# Substitutions in a nanobody designed against 3-methyl-2-oxobutanoate hydroxymethyltransferase

The target was bacterial 3-methyl-2-oxobutanoate hydroxymethyltransferase.

Target sequence: MKLLVIIFASTIFTSTFAQNQFSEADAHKVVNIFFEGFHKGDTLLMKSVMANAIIMQTAYTDKKGRPKLNSDDPNGFLSAIANRQADQKWDERLLDYKVEIDGNLAHVWTPYEFWFNENFSHCGANSFTLAKFDDGWKIIHLIDSRRKEGCK

Starting nanobody, numbered sequentially: QVQLVESGGGLVQAGGSLRLSCAASGRTVSDYSVAWFRQAPGKEREFVAAVLIAGLTKYADSVKGRFTISRDNAKNTVFLQMNSLKPEDTAVYYCAATDRLYSYRNESIYEYWGQGTQVTVSS

Here is the predicted structure of the unmutated complex.
């Protein structure tokens, strides 16, 4: 009788602990929520998975062949999403997901193609760094690469 | 491949106005974010104004309230209306285009450039 009560208390404790574990599917979902908002123009949905101090960057090669890093204003990015003209279709197509998780840190790597008004624009990869906050997991850094050659 | 041709530069007295045009050909101007940059003699090229693909407009602090950028899709042209001109506005003005959706300030993101038009503001 005492062993059954101890086992039941132990299973309740372990079930509670297991419910707090962040999985690869959870990391995948954070990125999918971000792009759902991007595709719909829903900046409230996007902000729900963005850290307040998010860093947004693009690593690229300029027209002179020089390697460059561009840093974007997150508020300017969100304003562009919210004010997108109704006849424009912005379509980021994620080709794969690679996830790494260590405690309160996660990384999601997504090769992508971008299509504008149903025309191919460019390809590259997104690098998402996620961190755990009191109110959930958030993107703290998004950096992408972009190119117009060697795409599928 | 979009080609850009600037026009509308010239000599004007301080306090005057000019309207610059950036005529696009080969592609529709609304497929791009279009910006004006300027370069005074002996100085670095600097951002002036942009109209983004989404339709938002952006301005350098030094020109806010005096300059207005607009996009006319029927004419395939971007305009820069410059009012209350100052001698400090004297520069070669360049039109540039990028397919970036929301980046605008960094000149290195711009793939296509016009040849420039001279604006001279006399005292």
């Amino acid at each position: 009788m005492k062993l059954l009560v101890i086992i039941f208390a132990s299973t309740i404790f372990t079930s509670t602990f297991a419910q707090n574990q962040f999985s690869e599917a959870d990391a995948h979902k954070v990125v999918n929520i971000f792009f759902e908002g991007f595709h719909k123009g829903d900046t409230l949905l996007m902000k729900s998975v963005m850290a307040n101090a998010i860093i947004m960057q693009t690593a690229y090669t300029d027209k002179k062949g020089r390697p460059k890093l561009n840093s974007d204003d997150p508020n300017g990015f969100l304003s562009a999403i919210a004010n997108r003209q109704a006849d424009q279709k912005w379509d980021e197509r994620l080709l794969d997901y690679k996830v790494e998780i260590d405690g309160n840190l996660a990384h999601v790597w997504t090769p992508y193609e971008f299509w504008f008004n149903e025309n191919f624009s460019h390809c590259g990869a997104n690098s998402f760094t996620l961190a755990k906050f009191d109110d959930g997991w958030k993107i703290i850094h998004l950096i992408d690469s972009r190119r117009k050659e060697g795409c599928k | 491949q979009v080609q850009l041709v600037e026009s509308g530069g010239g000599l004007v007295q301080a306090g005057g106005s000019l309207r610059l045009s950036c005529a696009a050909s080969g592609r529709t101007v609304s497929d791009y974010s279009v910006a004006w940059f300027r370069q005074a003699p002996g100085k670095e090229r600097e951002f002036v104004a942009a109209v983004l693909i989404a339709g938002l407009t952006k301005y350098a602090d030094s020109v806010k309230g005096r300059f207005t950028i607009s996009r006319d899709n029927a004419k395939n042209t971007v305009f820069l209306q410059m009012n209350s001109l100052k001698p400090e506005d004297t520069a070669v003005y360049y039109c540039a285009a990028t397919d970036r959706l929301y980046s605008y300030r960094n000149e290195s993101i711009y793939e296509y450039w016009g040849q420039g038009t001279q604006v001279t503001v006399s005292s």

All structures and binding effects were computed rather than measured, and may be in error.

## 1. Ser108 to Tyr

The binder bearing Ser108 to Tyr in CDR3 was predicted to perform like the parent sequence, which was retained. Tyrosine preserved packing against target Lys68 and reached target Arg66, while binder Asn106 gained a hydrogen bond to target Tyr60. These additions brought no evident benefit.

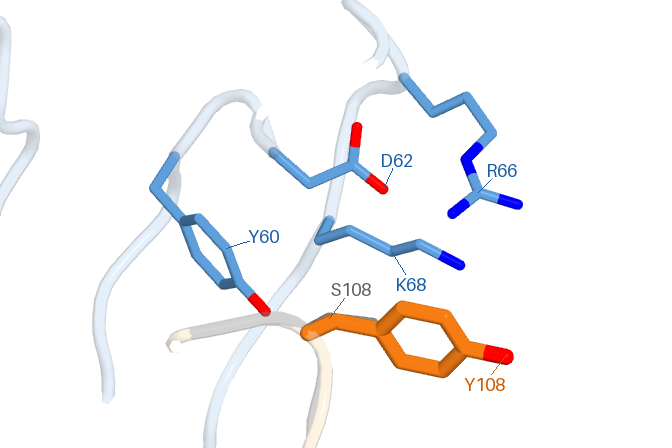
Ser108 to Tyr, with the old side chain gray, the new one orange, and target Tyr60, Asp62, Arg66 and Lys68 blue. These views use one predicted model apiece and draw its polar contacts as dashes; the discussion ignores those that don't recur across predictions.

## 2. Ala54 to Ser and Ser108 to Thr

The binder was modified through Ala54 to Ser in CDR2 and Ser108 to Thr, and its predicted affinity rose. Ser54, like alanine, lay against target Ala80 and Trp90. Thr108 stayed against target Lys68 and added a hydrogen bond to target Tyr60. Neither substitution was tested alone, and both entered the parent sequence.

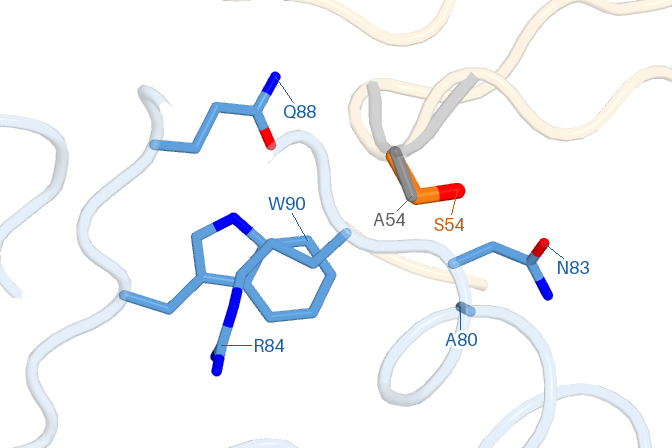
Ala54 to Ser, with target Ala80, Arg84 and Trp90.

## 3. Tyr102 to Ile, Ile109 to Trp and Glu111 to Asp

The CDR3 mutant combining Tyr102 to Ile, Ile109 to Trp and Glu111 to Asp looked, as modelled, like a far worse binder than the parent sequence and was dropped. Tyr102 had contacted target Asp72 and Phe77, Ile109 had rested on target Tyr60, and Glu111 had formed a salt bridge with target Lys148. The mutant could not be placed reliably, leaving the cause unresolved.

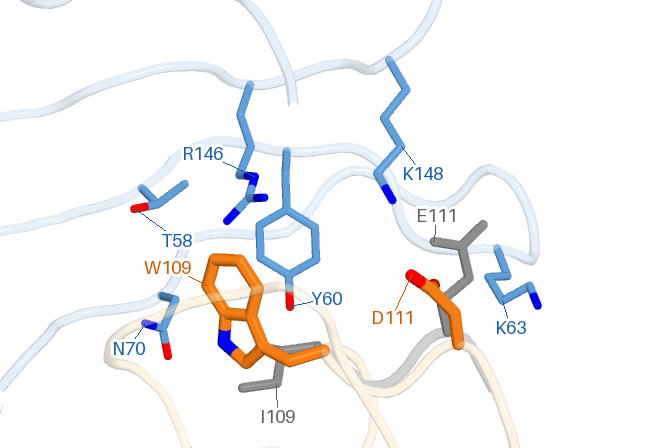
Ile109 to Trp and Glu111 to Asp, with target Tyr60, Asn70 and Lys148.

## 4. Asp31 to Ser and Tyr110 to Asp

The binder bearing Asp31 to Ser in CDR1 and Tyr110 to Asp in CDR3 was predicted to fall far short of the parent sequence and was discarded. Ser31 still met target Phe116, and position 110 exchanged a marginal contact with target Lys63 for one with Tyr60. These local changes explained little. Elsewhere, despite some new packing, binder Leu56 lost target Ala80 and Asn83, and binder Ser103 lost its hydrogen bond to target Asp72, suggesting an unfavorable shift of the loops.

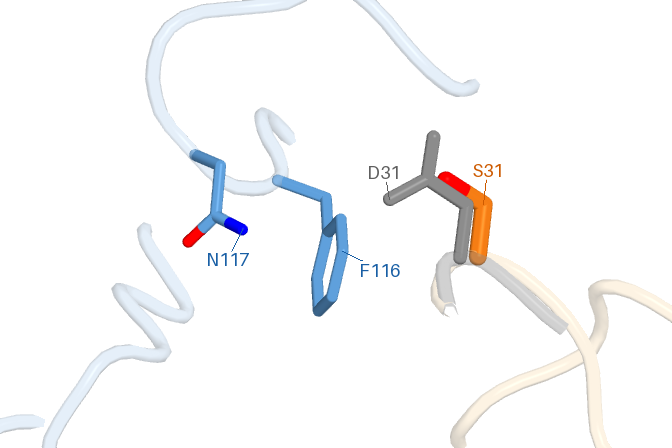
Asp31 to Ser, with target Phe116 and Asn117.

## 5. Asp31 to Tyr and Leu56 to Phe

With Asp31 to Tyr and the CDR2 substitution Leu56 to Phe, the binder's computed affinity fell, and neither was kept. Tyr31 remained on target Phe116 and added a hydrogen bond to target Asn119. Phe56 retained target Ser79 and Asn83 but lost Ala80. The rigid ring may have fitted this helix less well than leucine, although either substitution could have been responsible.

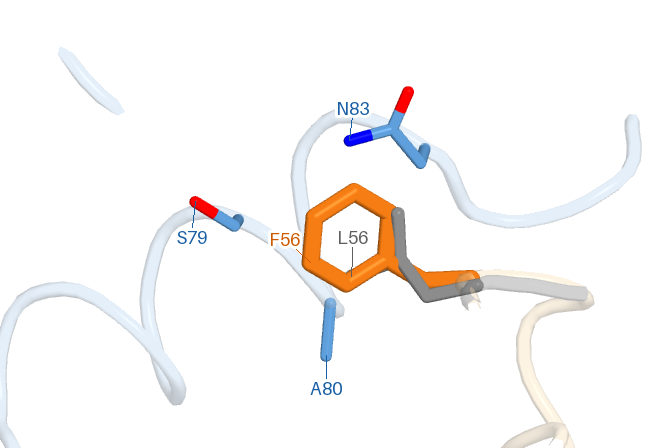
Leu56 to Phe, with target Ser79, Ala80 and Asn83.

## 6. Arg100 to Ser, Leu101 to Phe and Tyr110 to Phe

The CDR3 mutant carrying Arg100 to Ser, Leu101 to Phe and Tyr110 to Phe appeared in prediction to bind far worse than the parent sequence and was rejected. Arg100 had lain against target Tyr60 and Arg146, Leu101 had sat among target Phe38, Trp90 and Phe114, and Tyr110 had grazed target Lys63. No trustworthy arrangement of the new complex emerged to explain the loss.

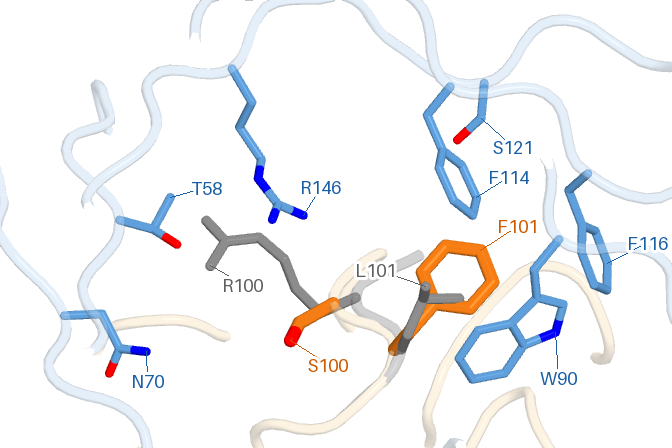
Leu101 to Phe and Arg100 to Ser, with target Trp90, Phe114 and Arg146.

## 7. Thr108 to Asp

The binder bearing Thr108 to Asp was predicted to underperform the parent sequence and was set aside. Aspartate formed a salt bridge with target Lys68 but gave up the hydrogen bond to target Tyr60 and approached target Asp62. Binder Ile109 also lost contact with that tyrosine. Repulsion between the carboxylates, together with the lost packing, plausibly outweighed the new ion pair.

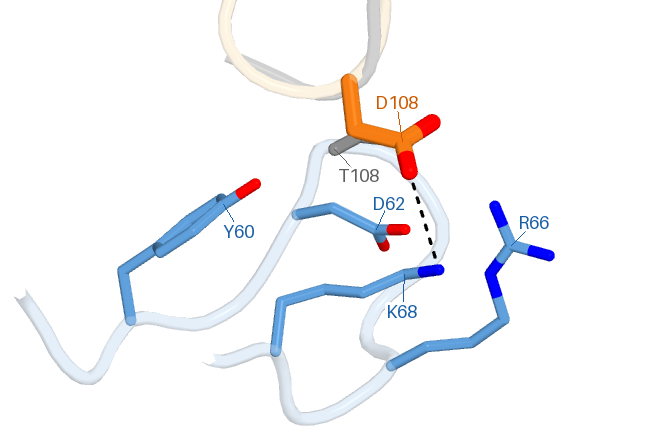
Thr108 to Asp, with target Tyr60, Asp62 and Lys68.

## 8. Asp99 to Ser

The binder was modified through Asp99 to Ser in CDR3, and its expected affinity fell sharply. Salt bridges to target Arg146 and Lys148 gave way to a hydrogen bond with the arginine. A neutral hydroxyl apparently could not replace a negative charge beside these basic residues, and Asp99 was retained.

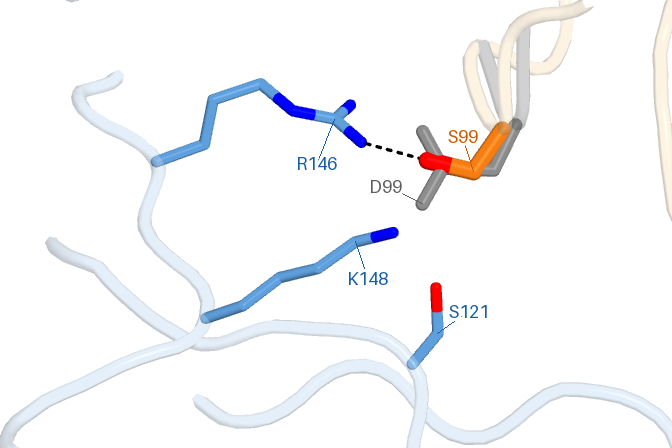
Asp99 to Ser, with target Ser121, Arg146 and Lys148.

## 9. Ile53 to Ser

The Ile53 to Ser mutant, altered in CDR2, was modelled as a worse binder than the parent sequence and was not kept. Serine preserved the backbone hydrogen bond to target Gln88 and added another, but no longer reached target Phe116. Nonpolar bulk here seemed worth more than the polar contact, even though binder Leu101 now touched that ring.

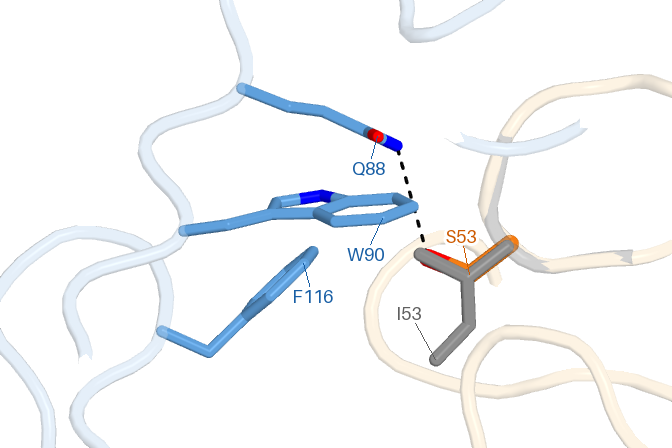
Ile53 to Ser, with target Gln88, Trp90 and Phe116.

## 10. Arg100 to Trp

The binder bearing Arg100 to Trp was predicted to outperform the parent sequence and replaced it. Arginine had packed against target Tyr60 and Arg146, bringing like charges together. Tryptophan kept both contacts and extended to target Thr58 and Asn70. The neutral indole probably relieved repulsion while covering more of the target's strands.

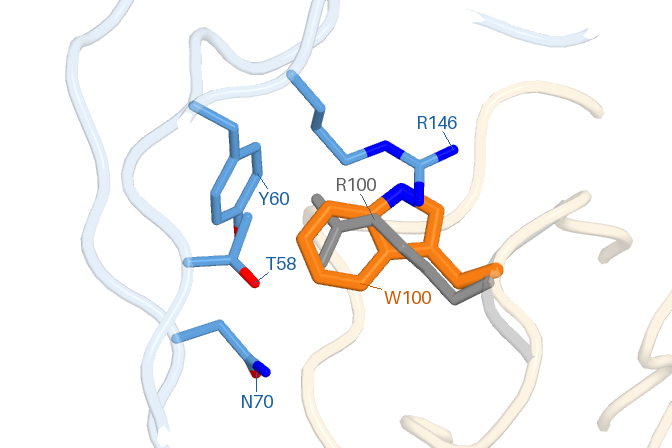
Arg100 to Trp, with target Thr58, Tyr60, Asn70 and Arg146.

## 11. Leu56 to Val and Asp99 to Lys

After Leu56 to Val and Asp99 to Lys, the binder's predicted affinity dropped steeply, and both were discarded. The shorter Val56 kept target Asn83 but lost Ser79 and Ala80. Lys99 forfeited the salt bridges and only brushed target Arg146. Charge reversal was a likely contributor, given mutant 8, but the cost of valine could not be separated.

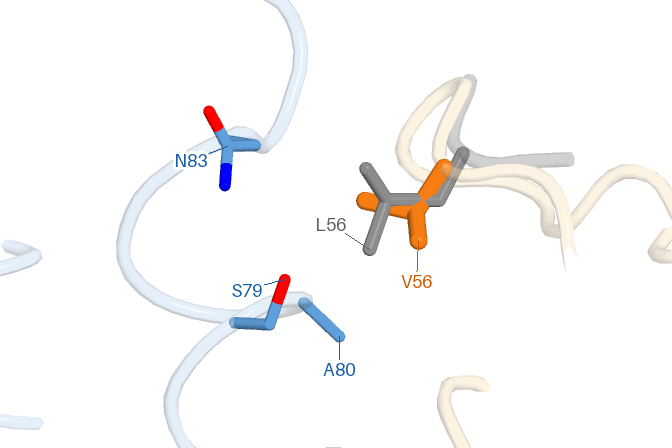
Leu56 to Val, with target Ser79, Ala80 and Asn83.

## 12. Asp99 to Leu and Leu101 to Val

The mutant with Asp99 to Leu and Leu101 to Val looked far weaker than the parent sequence in modelled binding and was dropped. Val101 still contacted target Trp90 and Phe114, whereas the uncharged Leu99 merely skimmed target Ser121, Arg146 and Lys148. The missing salt bridges offered the simplest explanation, without excluding an effect of valine.

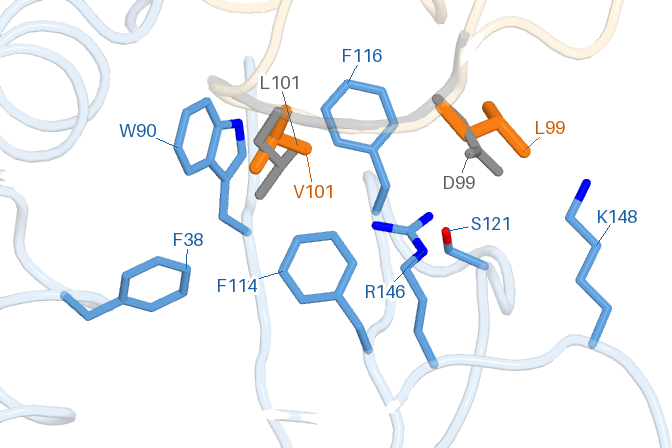
Leu101 to Val and Asp99 to Leu, with target Trp90, Phe114, Arg146 and Lys148.

## 13. Thr108 to Tyr

The binder bearing Thr108 to Tyr was predicted to perform about as well as the parent sequence, so threonine stayed. Tyrosine maintained packing against target Lys68 without the hydrogen bond to target Tyr60. That bond therefore seemed dispensable, which cautioned against crediting it with the gain in mutant 2.

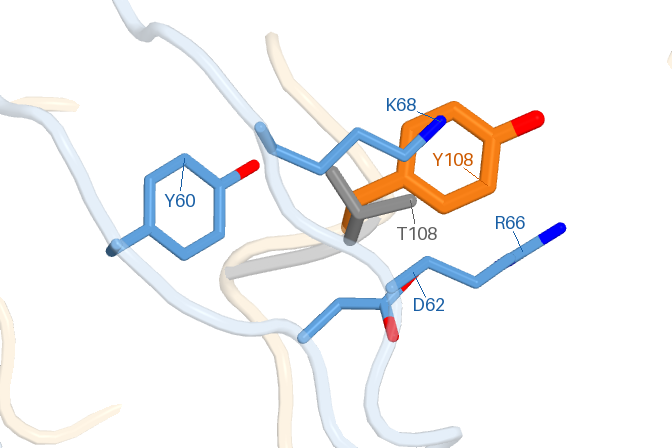
Thr108 to Tyr, with target Tyr60, Arg66 and Lys68.

## 14. Asp99 to Tyr and Ser103 to Asn

CDR3 was modified through Asp99 to Tyr and Ser103 to Asn, and computed affinity fell greatly, so neither was adopted. Tyr99 lay against target His122, Arg146 and Lys148 but could not form salt bridges. Asn103 kept the hydrogen bond to target Asp72 and lost that to Asn70. Packing presumably failed to compensate for charge, although both substitutions may have contributed.

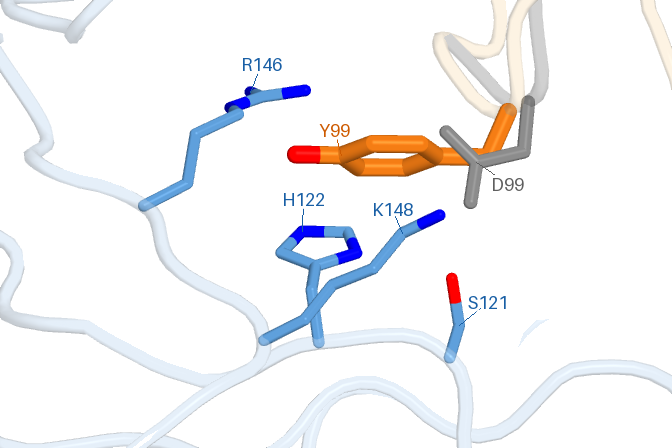
Asp99 to Tyr, with target His122, Arg146 and Lys148.

## 15. Ile53 to Val, Lys58 to Tyr and Tyr102 to Trp

The mutant combining Ile53 to Val, Lys58 to Tyr and Tyr102 to Trp emerged as a better predicted binder than the parent sequence, and all three were kept. In CDR2, Val53 preserved the contacts with target Gln88 and Phe116, and Tyr58 grazed target Gly76 where lysine had made no stable contact. Trp102 retained target Asp72 and Phe77, added a hydrogen bond to the aspartate, and reached target Phe38 and Trp90. Fuller occupation of this aromatic patch was a plausible explanation, but no substitution was isolated.

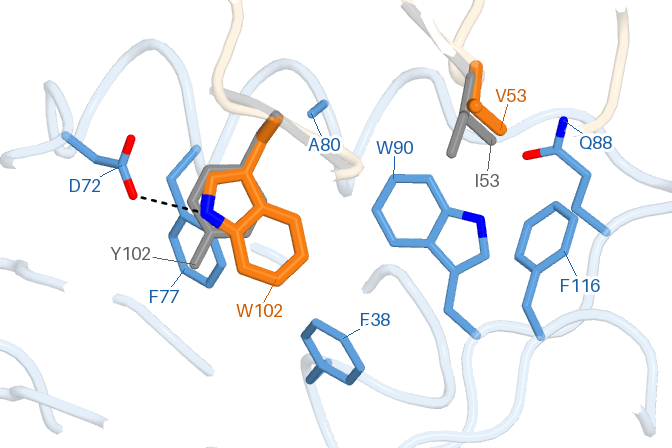
Tyr102 to Trp and Ile53 to Val, with target Phe38, Asp72, Phe77, Gln88, Trp90 and Phe116.

## Resulting design and target preferences

Mutant 15 was the best overall and was predicted to bind far better than the starting nanobody. It carried Ile53 to Val, Ala54 to Ser, Lys58 to Tyr, Arg100 to Trp, Tyr102 to Trp and Ser108 to Thr.

Final sequence: QVQLVESGGGLVQAGGSLRLSCAASGRTVSDYSVAWFRQAPGKEREFVAAVLVSGLTYYADSVKGRFTISRDNAKNTVFLQMNSLKPEDTAVYYCAATDWLWSYRNETIYEYWGQGTQVTVSS

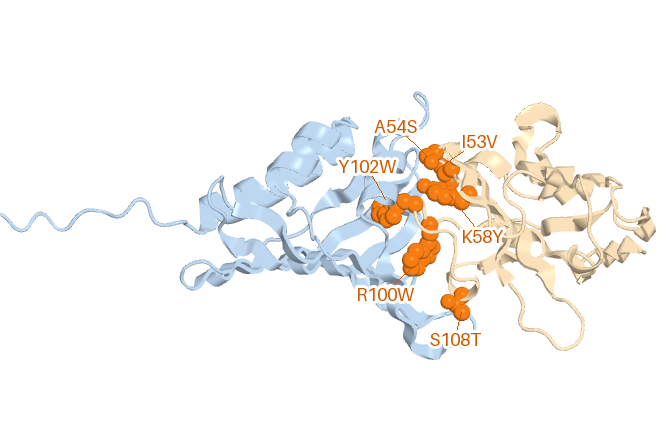
The final complex, with the target pale blue, the binder pale orange and side chains differing from the start as orange spheres.

The predictions favored a CDR3 combining a negative charge with broad hydrophobic contact. Binder Asp99 paired with target Arg146 and Lys148, and every mutant lacking it fared far worse. Tryptophan suited binder position 100 better than arginine, beside target Tyr60 and Arg146. In the best design, binder Leu101 and Trp102 covered the target's aromatic patch around Trp90, binder Ser103 hydrogen-bonded to target Asn70 and Asp72, and binder Glu111 also paired with target Lys148.

In CDR2, the favored designs had a branched nonpolar residue at position 53 against target Phe116 and, on less direct evidence, leucine at position 56 against the target helix. Binder position 108 tolerated serine, threonine and tyrosine. The predictions argued against removing the binder's charge at position 99, placing serine at position 53, or putting aspartate at position 108 beside target Asp62.